# A nanobody against a winged helix protein

Our target is a winged helix DNA-binding domain-containing protein from Actinomycetes.

Target sequence: MTTKSGAPDPDVLEPDEAFGTLPKLKLAAFLAGCAEAEFGTVAETCAIAGPTLSKAATALEEAGYVRIRKGHVGRRPRTWLSLTAEGRTAFDRHLAALARLTEAGRAQAENVQQ

Starting nanobody (VHH): DVQLQESGGGLVQAGGSLRLSCAASGSISSLNVIGWWRQAPGKEREFVARIMRDGDILLADSVKGRFTISIDSAENTLALQMNRLKPEDTAVYYCFAIRGGRYWGQGTQVTVSS

In silico complex, binder last:
Amino acid sequence: MTTKSGAPDPDVLEPDEAFGTLPKLKLAAFLAGCAEAEFGTVAETCAIAGPTLSKAATALEEAGYVRIRKGHVGRRPRTWLSLTAEGRTAFDRHLAALARLTEAGRAQAENVQQ
Amino acid sequence: DVQLQESGGGLVQAGGSLRLSCAASGSISSLNVIGWWRQAPGKEREFVARIMRDGDILLADSVKGRFTISIDSAENTLALQMNRLKPEDTAVYYCFAIRGGRYWGQGTQVTVSS
Repeated sequence: MTTKSGAPDPDVLEPDEAFGTLPKLKLAAFLAGCAEAEFGTVAETCAIAGPTLSKAATALEEAGYVRIRKGHVGRRPRTWLSLTAEGRTAFDRHLAALARLTEAGRAQAENVQQ
Repeated sequence: DVQLQESGGGLVQAGGSLRLSCAASGSISSLNVIGWWRQAPGKEREFVARIMRDGDILLADSVKGRFTISIDSAENTLALQMNRLKPEDTAVYYCFAIRGGRYWGQGTQVTVSS
């Protein structure tokens, strides 16, 4: 289905600014693949410095997208991170928004091939 | 699409109280997240408080013990009760909501004089 128009399509989704930095995006992407992850595992696997990861997690928690759970393994304090249901939905919509922008670019390129 | 309208802002002396309200165009109970951010002159927007659909409440550390966030389902409004106000609480207060996308109100000015 191709559409040619000089006006923006009103159904175009906007990317979510909550995922607008690389640390927030990496964190959300990693958590989308699992139920819960330990802070250190996320930091190591995603190559995000601890303070940076902490800031990203707090920002997503404020948006209602991430849950931060504190506890212990033995005597060692541990922190676990997970996406909320709202966060999983928001991340999926964010990816869909990016995919739609890519398709808009493909449609524009095909339209130019007169 | 969600339309949000704040009210209840104004000028108050330090130590005083204000109650902000936010009316939503659709049912508030259908929103995944609803809450408040604020922006002081020359500063970036700052998180204040939010409620998730499951009832989970998060308040910024700077307002804990002074601010209370609540939903009145019968009136379809979000409220922020602000007690023991300080000059540093001076800001434009924005209602925000999440349902698929993120939505913002126009803001209401709160000014706390010493």

The site combines the target's helical residues Glu61, Glu62, Ala63, Glu86 and Arg93 with loop residues Asp11, Asp16, Glu17, Ala18, Gly64 and Tyr65. Numbering is sequential along each chain, without an antibody scheme.

Every structure and binding outcome here is predicted, and none is measured. Each round mutates the nanobody and compares it with the reference, the best design so far, initially our starting sequence.

## The CDR2 and CDR3 contacts

We begin with Met52Phe/Gly100Ala. Met52, in CDR2, rests against the target's Gly64, Thr84 and Glu86, while the backbone of Gly100, in CDR3, hydrogen-bonds to target Arg93. Predicted binding is sharply reduced, and no reliable complex emerges. A rigid ring may fit poorly where methionine bends, or the loop may need glycine's flexibility; we cannot separate the two.

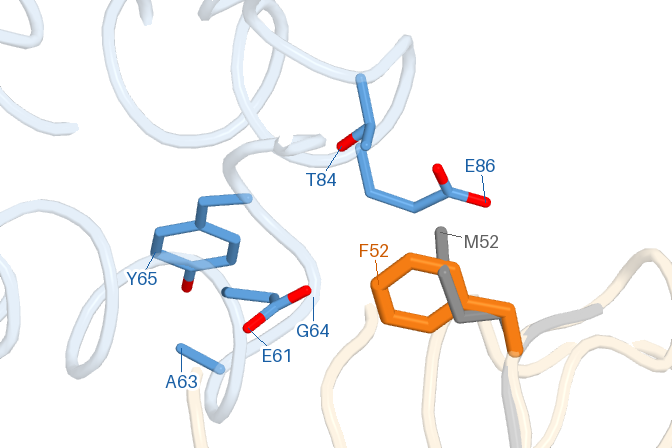
Met52Phe near target Gly64, Thr84 and Glu86, with the old side chain gray, the new one orange and target residues blue. Only one of the repeated predictions is pictured each time, with dashes for its possible hydrogen bonds; the text counts only contacts that most of the models share.

Round 2, Gly100Arg/Arg102Ala, shifts a positive charge along CDR3. Gly100 bonds to target Arg93, and Arg102 forms a salt bridge with target Asp16. Predicted binding is greatly reduced, leaving the pose uncertain. Alanine cannot make that bridge, and the new arginine might repel Arg93.

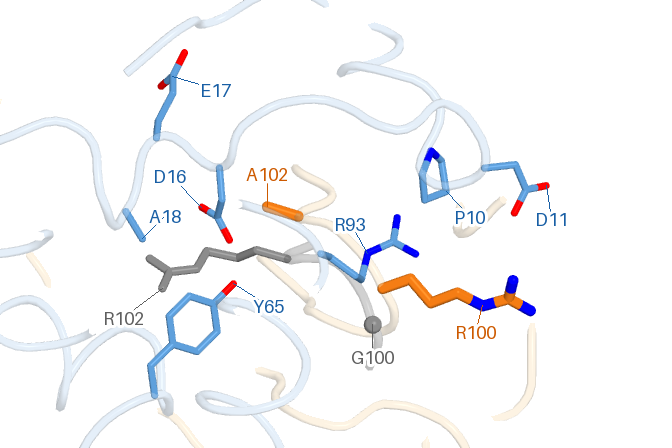
Gly100Arg/Arg102Ala with target Asp11, Asp16 and Arg93.

Next comes Leu58Arg, at a CDR2 residue lying against the target's Glu61 and Glu62. Predicted binding is strongly reduced, with no dependable pose. Complementary charge is not enough here, perhaps because leucine fits against the glutamates' nonpolar carbons.

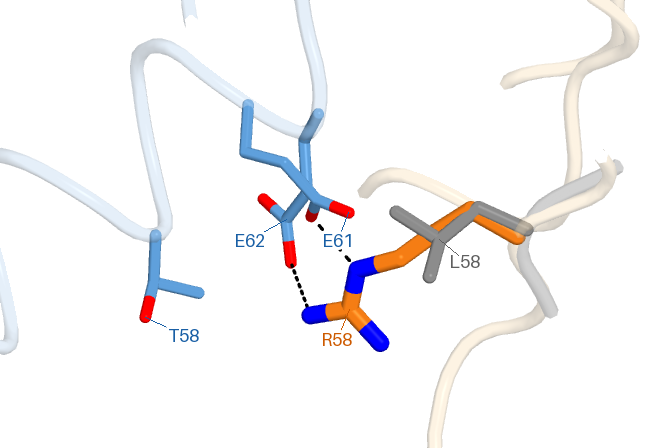
Leu58Arg beside target Thr58, Glu61 and Glu62.

Round 4 makes Arg50Asn, also in CDR2, where arginine hydrogen-bonds to the backbone of target Glu61. The result is a large reduction in predicted binding and no settled complex. Asparagine can donate hydrogen bonds, but is probably too short to make this one.

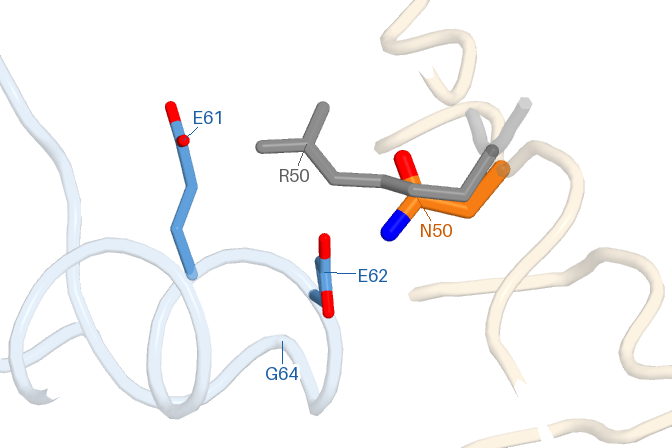
Arg50Asn with target Glu61, Glu62 and Gly64.

Now take Leu58Glu/Gly101Leu. Leu58 covers the target's Glu61 and Glu62, and Gly101, in CDR3, only brushes its Arg93. Predicted binding is heavily reduced, and the placement is unreliable. Adding an acid beside these glutamates plausibly causes repulsion, though Leu101 may contribute.

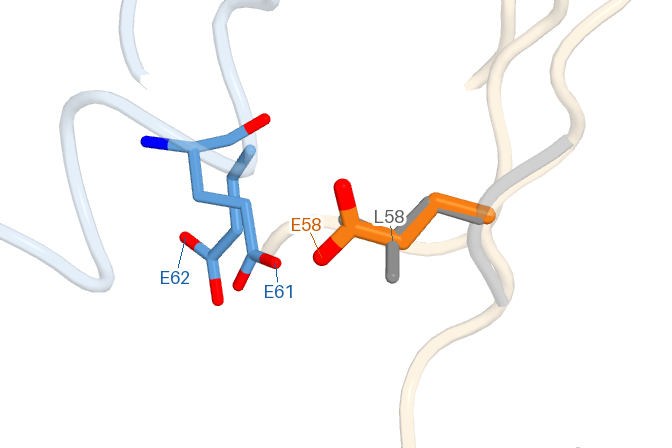
Leu58Glu beside target Glu61 and Glu62.

## CDR1 and the neighboring Arg50

Round 6 brings Asn32His, in CDR1, where asparagine leans on target Glu86. Predicted binding is essentially unchanged, so we keep the reference. Histidine maintains that contact. Elsewhere, nanobody Ile98 gains packing against target Ala63 while Arg102 loses its bridge to Asp16, changes that may offset each other.

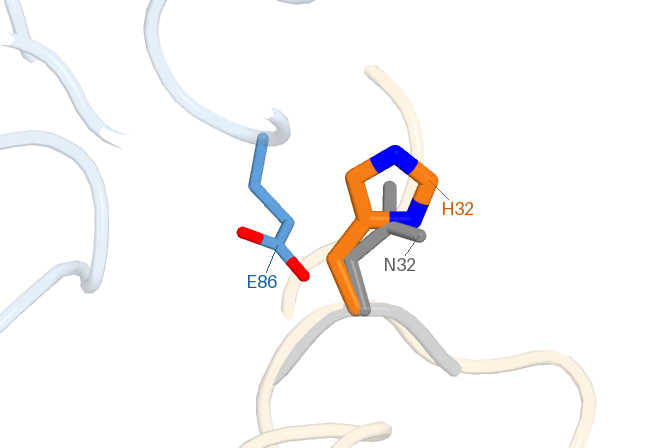
Asn32His next to target Glu86.

With Arg50His, we return to the residue bonded to target Glu61's backbone. Predicted binding is much reduced, and no convincing pose appears. Histidine likely lacks both arginine's reach and its dependable positive charge.

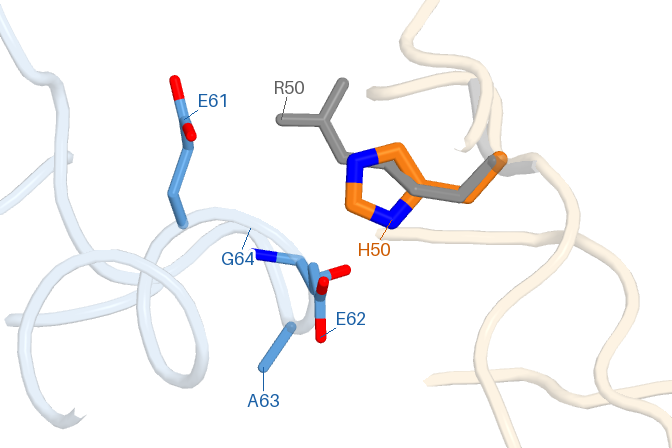
Arg50His with target Glu61, Glu62, Ala63 and Gly64.

Round 8 is Val33Met, at a CDR1 position that grazes the target's Ala63 and Gly64. Predicted binding is improved, and this becomes the reference. Met33 lightly touches target Glu62 and Ala63, while nanobody Met52 loses its packing against Thr84. A flexible side chain may settle more easily here, but the contacts do not really explain the gain.

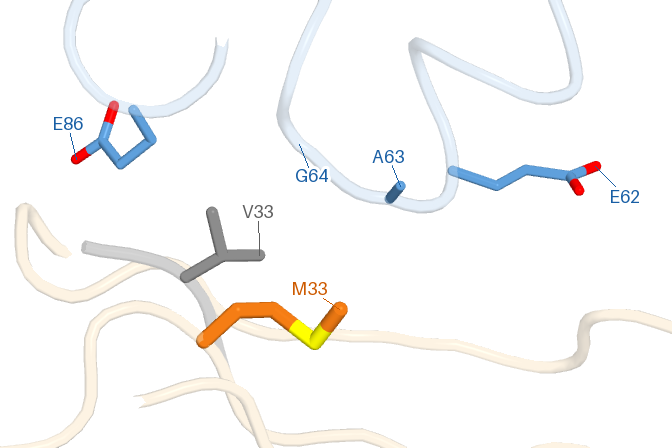
Val33Met among target Glu62, Ala63, Gly64 and Glu86.

## Around the target's Glu61 and Glu62

From that design, we try Met33Ile/Leu58Ile. Met33 skims the target's Glu62 and Ala63, and Leu58 sits against Glu61 and Glu62. Predicted binding is severely reduced, without a trustworthy complex. Both replacements branch close to the backbone, which could spoil the fit at either position.

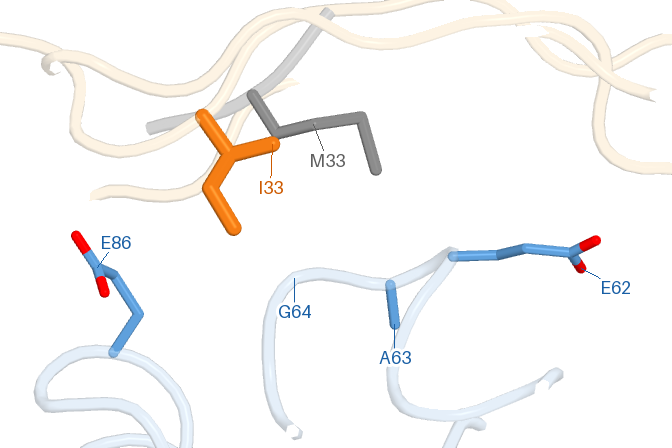
Met33Ile with target Glu62, Ala63, Gly64 and Glu86.

Round 10 pairs Arg50Pro/Tyr103Arg. Arg50 supplies the bond to target Glu61, whereas Tyr103, in CDR3, has no persistent target contact. Again predicted binding is greatly reduced and the pose unresolved. Proline cannot donate that hydrogen bond and may distort the strand, though the effect of Arg103 is unknown.

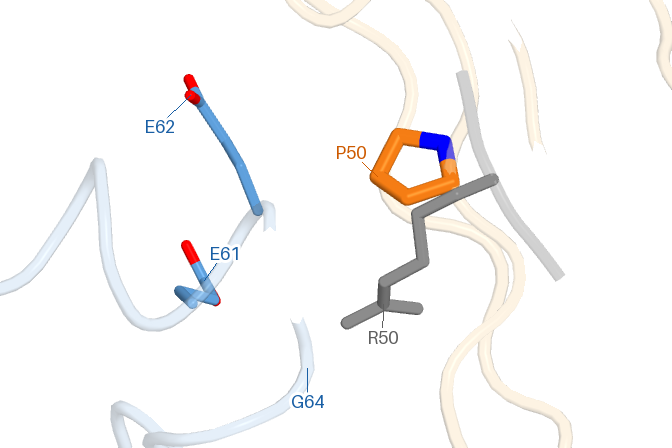
Arg50Pro near target Glu61, Glu62 and Gly64.

What about Leu58Val alone, shortening the side chain against target Glu61 and Glu62? Predicted binding is sharply reduced, with no credible placement. Since valine is also nonpolar, leucine's length and shape seem to matter.

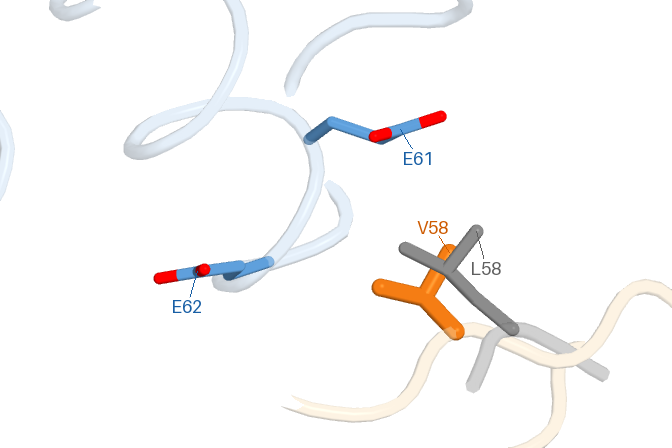
Leu58Val beside target Glu61 and Glu62.

Round 12, Arg50Ser, puts a small hydroxyl side chain in place of the donor to target Glu61's backbone. This too gives strongly reduced predicted binding and no reliable pose. Like the other replacements here, serine presumably cannot span the gap.

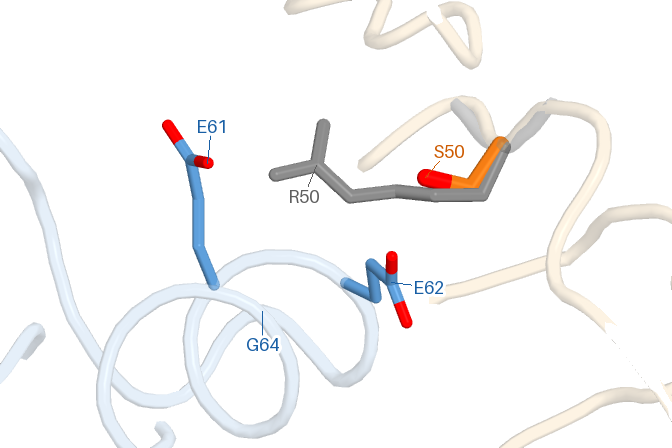
Arg50Ser with target Glu61, Glu62 and Gly64.

## The loops facing Tyr65, Arg93 and the acidic residues

We move to Met33Ile/Gly100Asp. In the current reference, Met33 just meets the target's Glu62 and Ala63, and Gly100 barely reaches Arg93. Predicted binding is reduced, though less drastically than with Met33Ile/Leu58Ile. The pose shifts: Ile33 packs against target Gly64, nanobody Met52 loses that contact, and Asp100 bonds to Arg93 through its backbone. The rearrangement may cost more than the new contacts repay, but neither mutation is isolated.

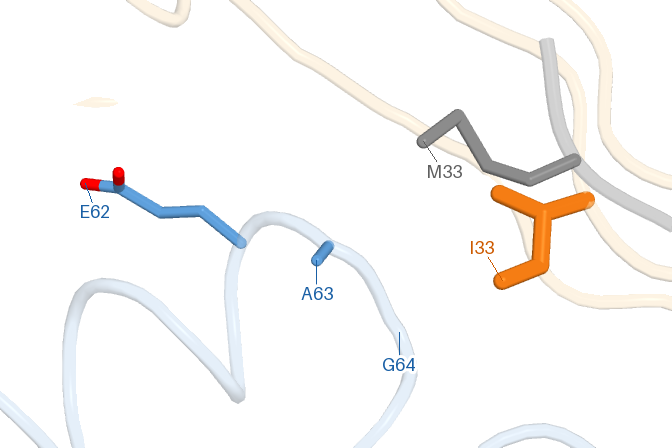
Met33Ile near target Glu62, Ala63 and Gly64.

Round 14 combines Asn32Gly/Ile98Leu. Asn32 now only grazes target Glu86, and Ile98, in CDR3, makes faint contact with Ala63 and Tyr65. The pair improves predicted binding and joins Met33 in the new reference. Gly32 still barely meets Glu86, while Leu98 nestles against both Tyr65 and Glu86. Leucine's branching may suit this surface better, although glycine could also help by freeing CDR1.

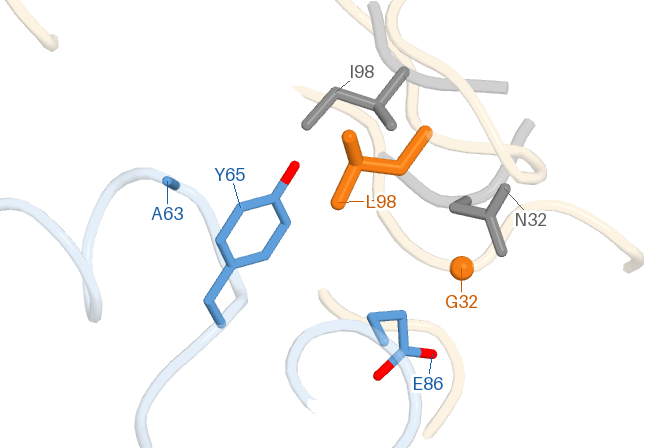
Asn32Gly/Ile98Leu with target Ala63, Tyr65 and Glu86.

Then comes Leu58Ala/Gly101Glu, changing the leucine against target Glu61 and Glu62 and the glycine at the edge of Arg93. Predicted binding is heavily reduced, and the complex is uncertain. Alanine likely gives up leucine's packing, and Glu101 might be repelled by the target's nearby acids.

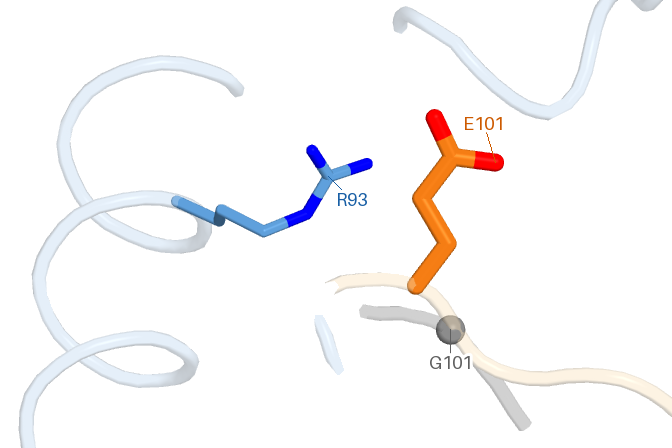
Gly101Glu beside target Arg93.

Round 16 is Phe96Leu/Gly101Arg, both in CDR3. Phe96 has no lasting contact with the target, and Gly101 brushes its Arg93. Predicted binding is improved, and both mutations enter the reference. Leu96 likewise makes no steady contact. Arg101 forms a salt bridge with target Asp11 and packs against Arg93 despite their like charges, while nanobody Gly100 loses a backbone bond to Arg93. The new bridge plausibly outweighs those costs, but Leu96 could help indirectly.

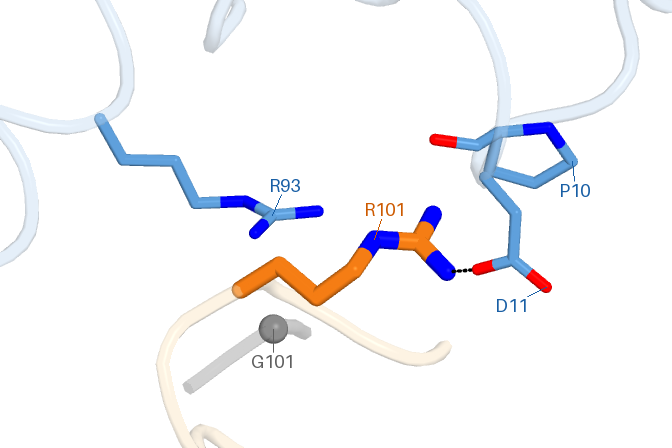
Gly101Arg with target Pro10, Asp11 and Arg93.

Round 17 makes Leu58Asn/Arg102Tyr, replacing the leucine on target Glu61 and Glu62 and the arginine paired with Asp16. Predicted binding is greatly reduced, and the nanobody adopts a different pose. Asn58 hydrogen-bonds to target Glu61, and Tyr102 lies against Glu17 and Ala18. These contacts apparently cannot replace the leucine packing and the salt bridge.

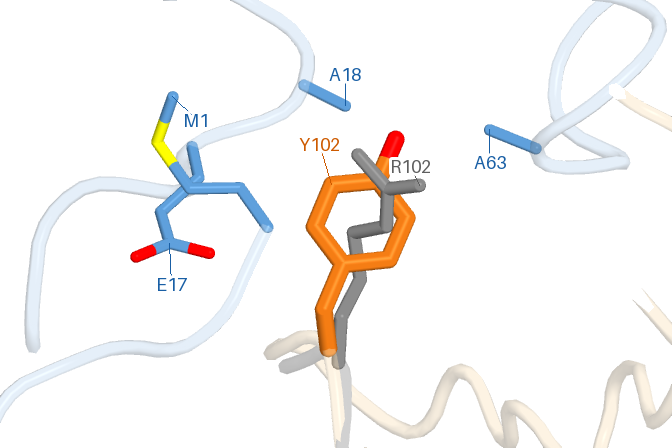
Arg102Tyr with target Glu17 and Ala18.

## The whole interface

The best design comes from round 16 and carries Asn32Gly/Val33Met/Phe96Leu/Ile98Leu/Gly101Arg. Its predicted binding is greatly improved over the start, and its interface is modelled with confidence.

Final nanobody: DVQLQESGGGLVQAGGSLRLSCAASGSISSLGMIGWWRQAPGKEREFVARIMRDGDILLADSVKGRFTISIDSAENTLALQMNRLKPEDTAVYYCLALRGRRYWGQGTQVTVSS

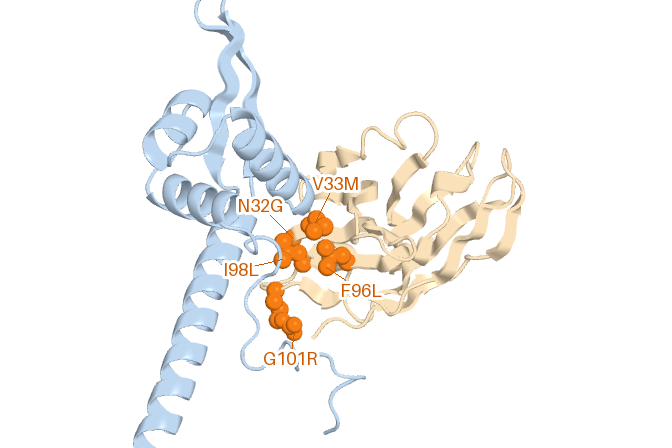
The final complex, with the target pale blue, the nanobody pale orange and side chains that differ from the start as orange spheres.

So what does this target want? At its Glu61 and Glu62, the predictions favor a long hydrogen-bond donor, Arg50, and a closely fitting nonpolar side chain, Leu58, with framework Trp37 and Phe47 also packing against Glu62. Every variant altering position 50 or 58 has much weaker predicted binding, so both are best left alone.

Across the target's Gly64, Tyr65 and Glu86, the models favor nonpolar packing from Met52 and Leu98. In CDR1, they prefer methionine to valine at 33 and accept glycine or histidine at 32.

Toward the target's Asp11 and Asp16, they favor long, positive side chains, Arg101 and Arg102, and tolerate like charges nearby: Arg101 beside target Arg93, and nanobody Asp1 near target Asp11. They also favor keeping Gly100, though it is only ever changed alongside another residue. Above all, the predictions argue against shortening Arg50 or trading Leu58's fit for an attractive-looking charge.